Editing a minibinder against a DUF1569 domain-containing protein

The target, a DUF1569 domain-containing protein from Chitinophagaceae: MQSLFNSDTYFDTIHRLNKLTPESKPLWGKMNAAQMFAHCKEVFKIPLSDVQQPRVFIGVLLGWMVKSKLYNDSPWRKNLPTSPYFKIIDERDFYIEKLRLTELIAKFYSSGPGWIGKYPHPFFGKFTPEQWGKSMFKHLDHHLKQFGV

The starting design, a 93-residue minibinder: MSEKERILYRFMRVIERANDLDDLLELVSVFRPYHEAVTDGDGSHSRSDIDALRAKVLRVLDRVEPRAERSDGPGILGDQSPELYAILELALD

Modelled complex:
Amino acid sequence: MQSLFNSDTYFDTIHRLNKLTPESKPLWGKMNAAQMFAHCKEVFKIPLSDVQQPRVFIGVLLGWMVKSKLYNDSPWRKNLPTSPYFKIIDERDFYIEKLRLTELIAKFYSSGPGWIGKYPHPFFGKFTPEQWGKSMFKHLDHHLKQFGV
Amino acid sequence: MSEKERILYRFMRVIERANDLDDLLELVSVFRPYHEAVTDGDGSHSRSDIDALRAKVLRVLDRVEPRAERSDGPGILGDQSPELYAILELALD
């Protein structure tokens, strides 16, 4: 799995994100592009947090079963269920959400592996810097592919 | 369906309906080493080790499943089905 800490991966990811327009349609699922940006933004806040988020009990209990799938080489299935915590159902401004997501991706990349992931993931627990870089890329890559880019 | 998958489905069904925290924690505690052993690709577990782990899981399932199925409502985890179903779908992958 590629890591978002790799410069070629980071710049390629930004290039792919910039191919989307407000008229871009998903190949699967119900989110529009602006909602997808907002969803990805909420996921990127986790490794960038300065405070411990409350641990989710079902994640403490069962998260170990699936944790490696966040950063392994196996692609995720289409139409996987989304946690209610990350589900976006309201209208979003495409350009505002694209800007906000782009800022968080840049912050993640520029902070580097030594400075992100200060606290355990609220669902999955501790990640190594390598696991953070791989998981943030894998999630973003899945949704970019959802939109054909 | 494989025996591993049948046990996984049975485990998830009991977890969804469990109404006793001690039952829930005991079931997870025996299931985790079994699940890790049967999904471990490096072959670090013998056939007899896996058989012993499976037997522990089945004994606990046989004890807790009837209690969970007698519940009139959602279990301790309630209707937190989206996360539970997401875990099940990923675990079957």

The site on the target is largely hydrophobic. Its helical part includes I58, L61, L62, W64, M65, V66 and K69, with R77, L80, P81 and F123 in nearby loops. The starting binder meets it mainly through helix 2, which lies against target L61, W64 and M65, and helix 4, which reaches from target I58 across to R77. All structures and changes in binding described here are computed, not measured in the lab.

1. The first design changes L to M at position 90, in binder helix 4, and predicted affinity is about the same. Methionine touches target V66, K69 and L80 as leucine does, and keeps the backbone hydrogen bond to K69. These similarly sized hydrophobic side chains seem interchangeable here. The starting design remains the best design so far.

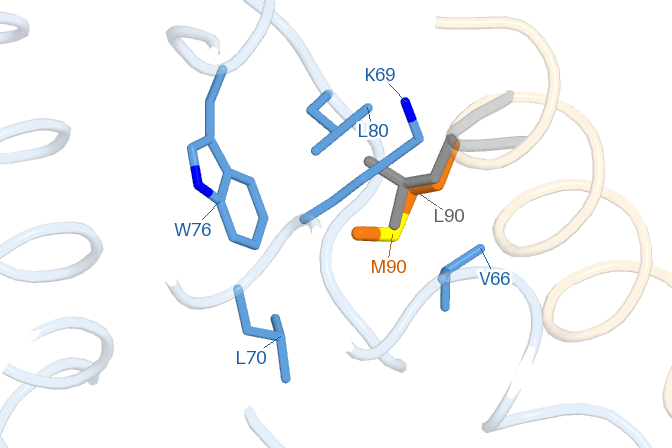
L to M at position 90 near target V66, K69 and L80, with the old side chain gray, the new one orange and target residues blue. The close-ups each come from a single predicted structure, whose polar contacts are dashed; the discussion ignores those that don't recur across predictions.

2. With R to N at position 32, in helix 2, predicted affinity is far lower. Arginine lies against target W64, and its long, positively charged side chain is well suited to covering an aromatic ring. Asparagine is probably too short for this, though the variant cannot be placed reliably on the target, so its contacts are unknown. R32 stays.

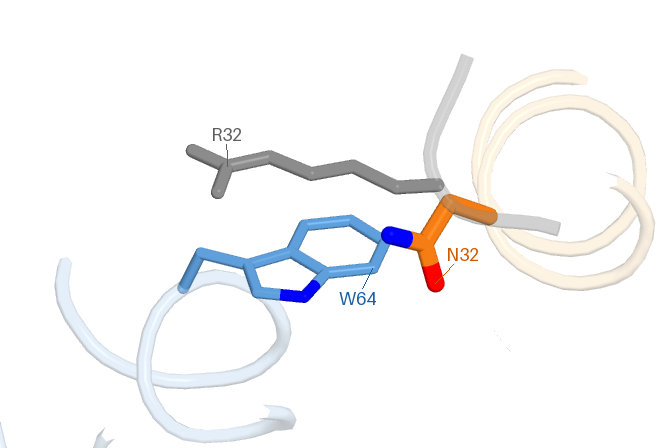
R to N at position 32, beside target W64.

3. This design pairs F to L at position 31, in helix 2, with D to E at position 93, the binder's last residue. Predicted affinity is lower. Beforehand, F31 rests against target W64 and M65, and D93 forms a salt bridge with target R77. The variant has no dependable bound structure. Losing the aromatic ring or lengthening the acid could each be responsible, and neither edit is kept.

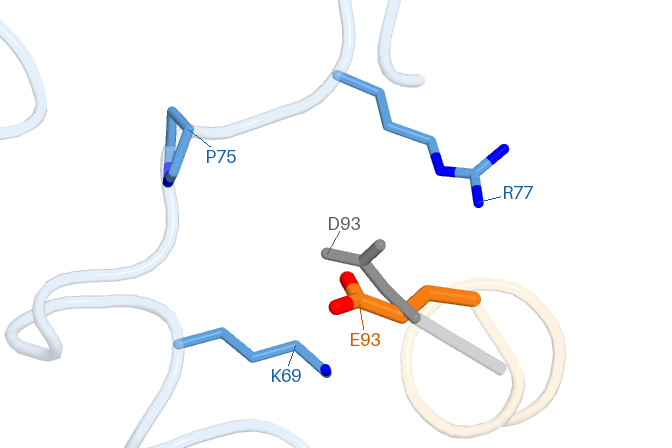
D to E at position 93, with target K69, P75 and R77.

4. Changing E to W at position 83, in helix 4, leaves predicted affinity essentially unchanged. Glutamate touches target I58 and F123 and hydrogen bonds to target S83. Tryptophan gives up that bond but spreads onto target Y85 and F86. The gain and loss may cancel, a reminder that covering more surface need not help. E83 is retained.

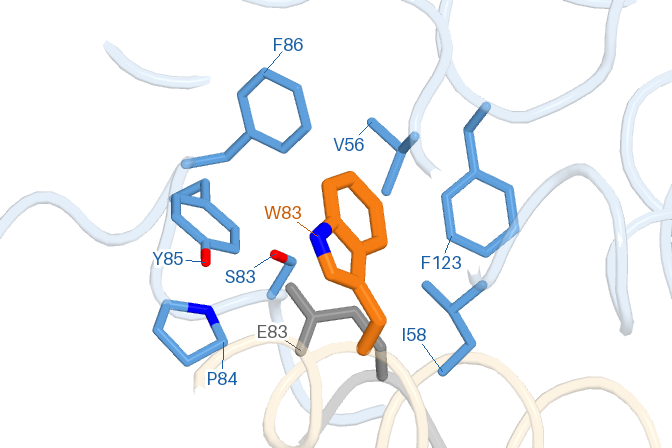
E to W at position 83, among target I58, S83, Y85, F86 and F123.

5. The edit H to Y at position 35, in helix 2, gives higher predicted affinity. Histidine touches only target W64, whereas tyrosine also reaches M65. The larger, less polar ring plausibly covers this hydrophobic patch better, even though binder I87 loses touch with target V66. This becomes the best design so far.

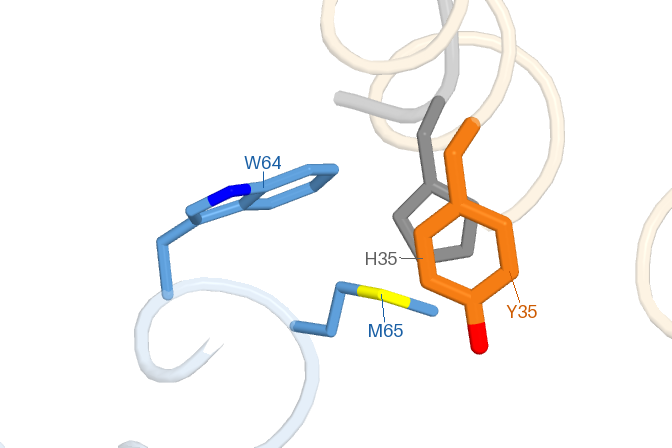
H to Y at position 35, next to target W64 and M65.

6. On that background comes R to M at position 32, and predicted affinity is lower. Methionine still lies against target W64, so the contact alone does not explain the drop. Taken with the asparagine result, it suggests that arginine offers something both lack, perhaps its greater reach or the attraction between a positive charge and an aromatic ring. R32 again stays.

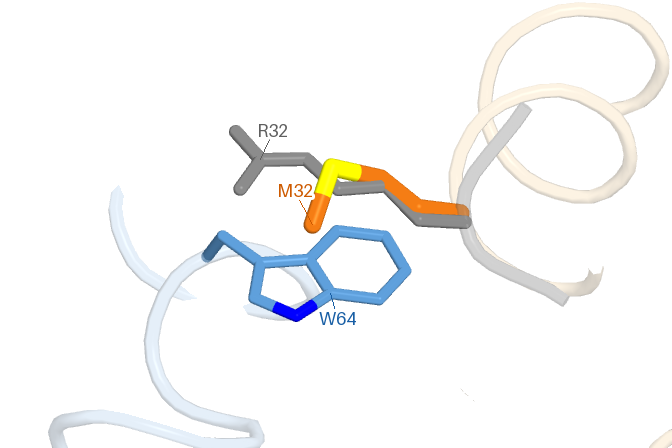
R to M at position 32, alongside target W64.

7. Two edits come together, V to A at position 28 in helix 2 and E to D at position 89 in helix 4. Predicted affinity falls steeply. In the best design so far, V28 touches target L61, while E89 forms a salt bridge with target R77 and leans on P81. Both edits shorten an interface side chain, but the variant's placement is too uncertain to show which matters. Both are discarded.

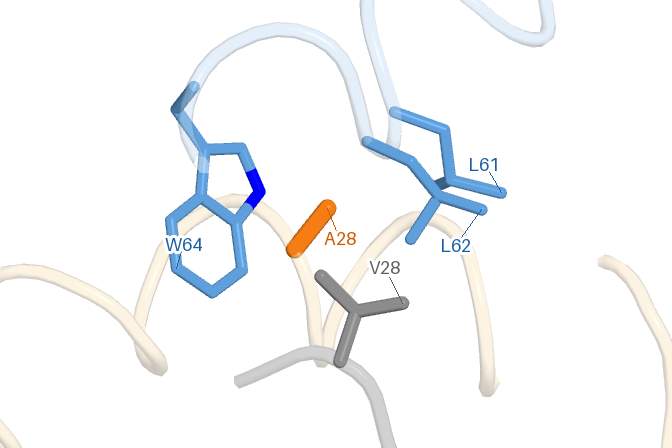
V to A at position 28 near target L61, L62 and W64, with the variant laid onto the earlier design's pose.

8. For Q to L at position 80, in the loop before helix 4, combined with E to F at position 89, predicted affinity is lower. Leucine touches target I58, as glutamine does. Phenylalanine stays against target P81 but cannot form the salt bridge with R77, and binder I87 slips away from target I58 and M65. The lost charge pair is a plausible cause, although the edits are not tested separately. Neither is carried forward.

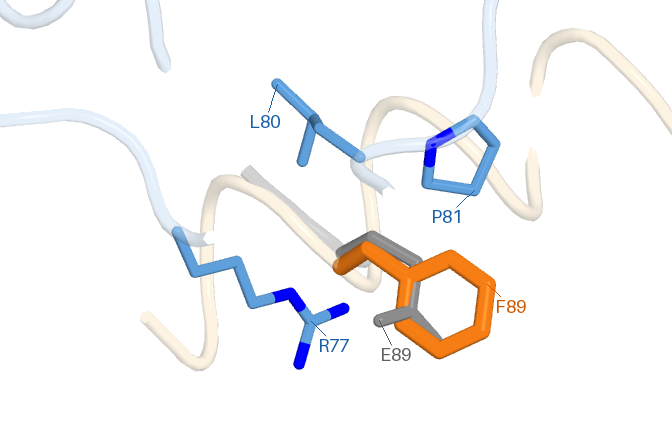
E to F at position 89, with target R77, L80 and P81.

9. The next design has Q to Y at position 80 and D to Q at position 93, and its predicted affinity is higher. Tyrosine keeps the contact with target I58 and offers it a broad ring. Aspartate at this stage merely touches target R77, while glutamine also meets W76 and hydrogen bonds to the R77 backbone. Binder L77 newly reaches target L61 as well. Either edit could account for the gain, and both enter the best design so far.

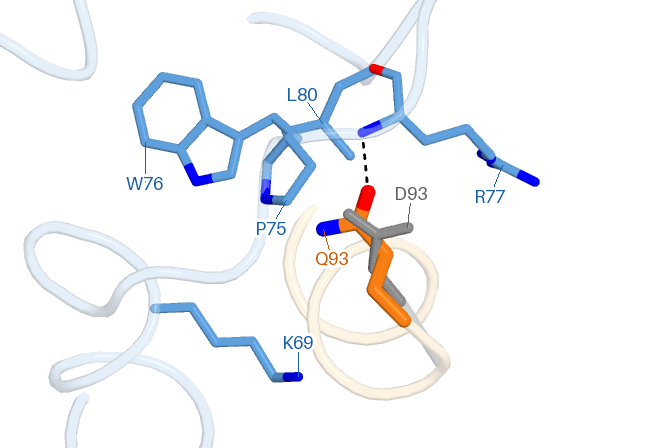
D to Q at position 93, near target K69, W76, R77 and L80.

10. After L to W at position 90, predicted affinity is higher again. Leucine sits among target V66, K69 and L80. Tryptophan keeps V66 and L80, extends to L70 and W76, and trades the hydrogen bond with K69 for one to the backbone of target P81. Since methionine made no difference earlier, this pocket appears to reward a much larger side chain, especially one whose ring can donate a hydrogen bond. The best design so far now includes W90.

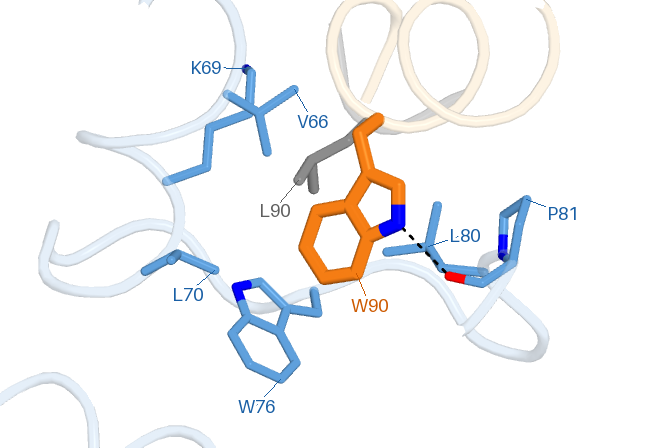
L to W at position 90, surrounded by target V66, L70, W76, L80 and P81.

11. Replacing R with D at position 67, in helix 3, makes predicted affinity lower. Neither residue makes a lasting contact with the target, so there is no direct explanation. Elsewhere, binder F11 and M12 lose target M65. The charge reversal, or aspartate's poor fit in helices, may unsettle the binder's own fold. R67 is kept.

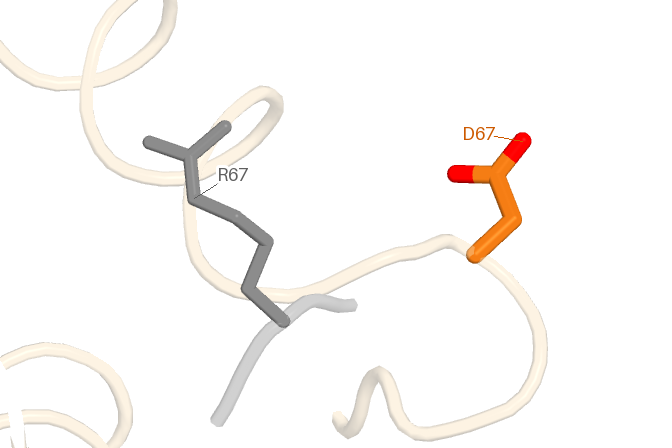
R to D at position 67, with the old binder laid onto the new pose and no target residue close enough to draw.

12. This design combines I to P at position 15, in helix 1, with E to D at position 89. Predicted affinity is much lower. Isoleucine touches target L62 and proline does not, while binder L77 loses target I58 and L61. Aspartate preserves the salt bridge with target R77 and the contact with P81. Proline, which disrupts helices, is the natural suspect, but D89 is also present in design 7 and cannot be cleared. Both edits are dropped.

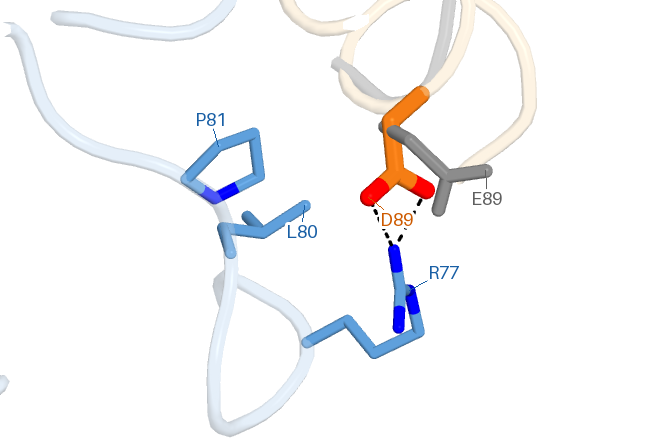
E to D at position 89, beside target R77, L80 and P81.

13. Predicted affinity holds steady with K to R at position 4, in helix 1. Neither side chain engages the target consistently, and the swap preserves the positive charge, so little change is to be expected. K4 remains.

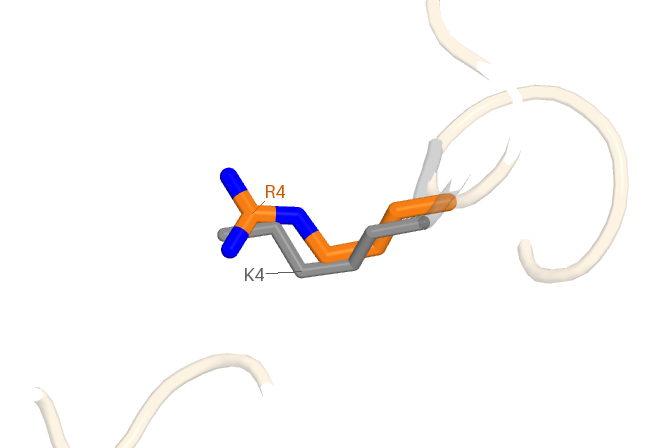
K to R at position 4, with no target residue near enough to be shown.

14. Together, R to E at position 47 in helix 3 and A to V at position 91 in helix 4 leave predicted affinity about where it was. Position 47 has no stable target contact in either form. Alanine only grazes target M65 and K69, and valine rests more fully on M65, but binder Y35 loses that same residue and binder Y80 loses target F57. The contacts seem to be redistributed with no net benefit, and neither edit is adopted.

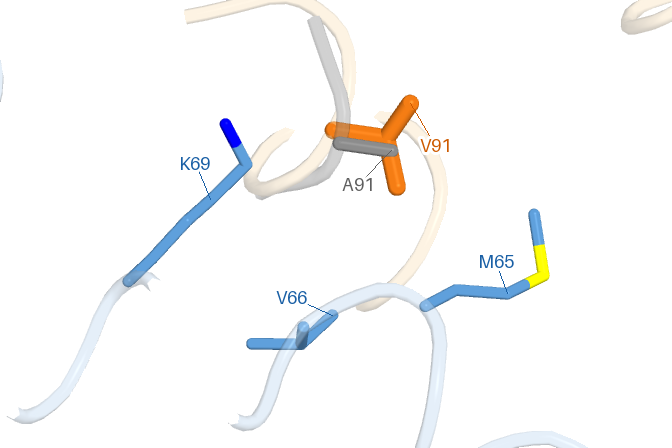
A to V at position 91, near target M65, V66 and K69.

15. With E to F at position 36, in helix 2, there is no clear change in predicted affinity. Glutamate just brushes target W64, whereas phenylalanine lies against it, and binder Y35 gains a hydrogen bond to the target M65 backbone. With binder F31, R32 and Y35 already around W64, another ring may have little to add. E36 stays.

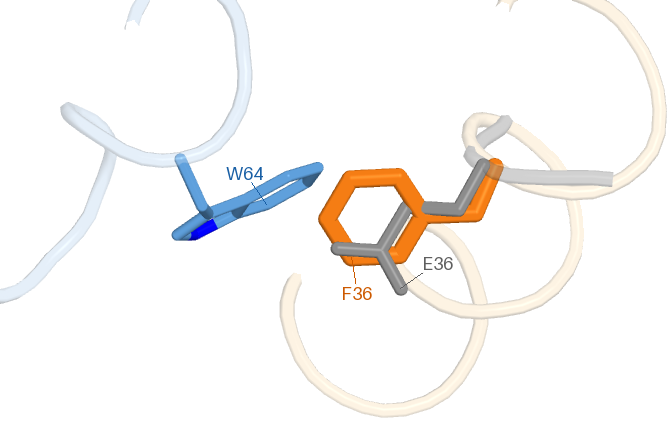
E to F at position 36, next to target W64.

The best design overall is design 10, which carries H to Y at position 35, Q to Y at position 80, L to W at position 90 and D to Q at position 93. Its predicted affinity is far higher than that of the starting design, and its interface is modelled with confidence.

Its sequence: MSEKERILYRFMRVIERANDLDDLLELVSVFRPYYEAVTDGDGSHSRSDIDALRAKVLRVLDRVEPRAERSDGPGILGDYSPELYAILEWALQ

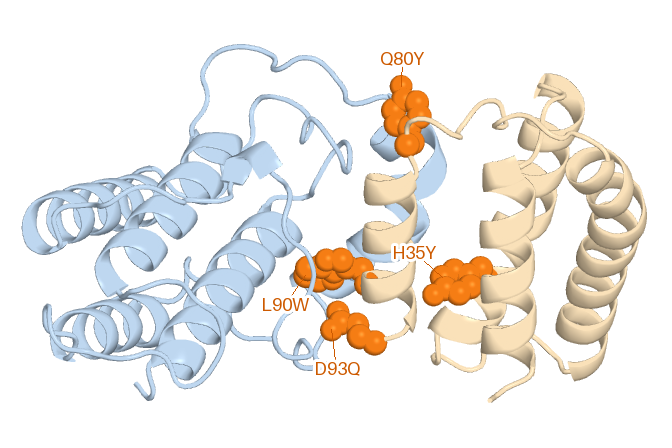
The final complex, with the target pale blue, the binder pale orange and the side chains that differ from the start as orange spheres.

For this target, the predictions favor a broad hydrophobic face with a few well-placed polar groups. Binder F11, M12, I15, V28, L77, L84 and I87 cover target I58, L61, L62 and M65. Around target W64, the preferred arrangement is aromatic rings at binder positions 31 and 35, with tyrosine at 35, and arginine at 32. Position 90 does best with tryptophan, which fills the pocket lined by target V66, L70, W76 and L80. Binder Y80 against target F57 and I58, and Q93 bonded to the target R77 backbone, are favored as a pair, and E89 is worth keeping for its salt bridge with R77.

The predictions argue against asparagine or methionine at binder position 32 and aspartate at 67. Proline at 15, smaller side chains at 28 or 31, and replacements for E89 also call for caution, though each is seen only alongside another edit. Extra bulk at 36, 83 or 91 adds contact without a predicted gain.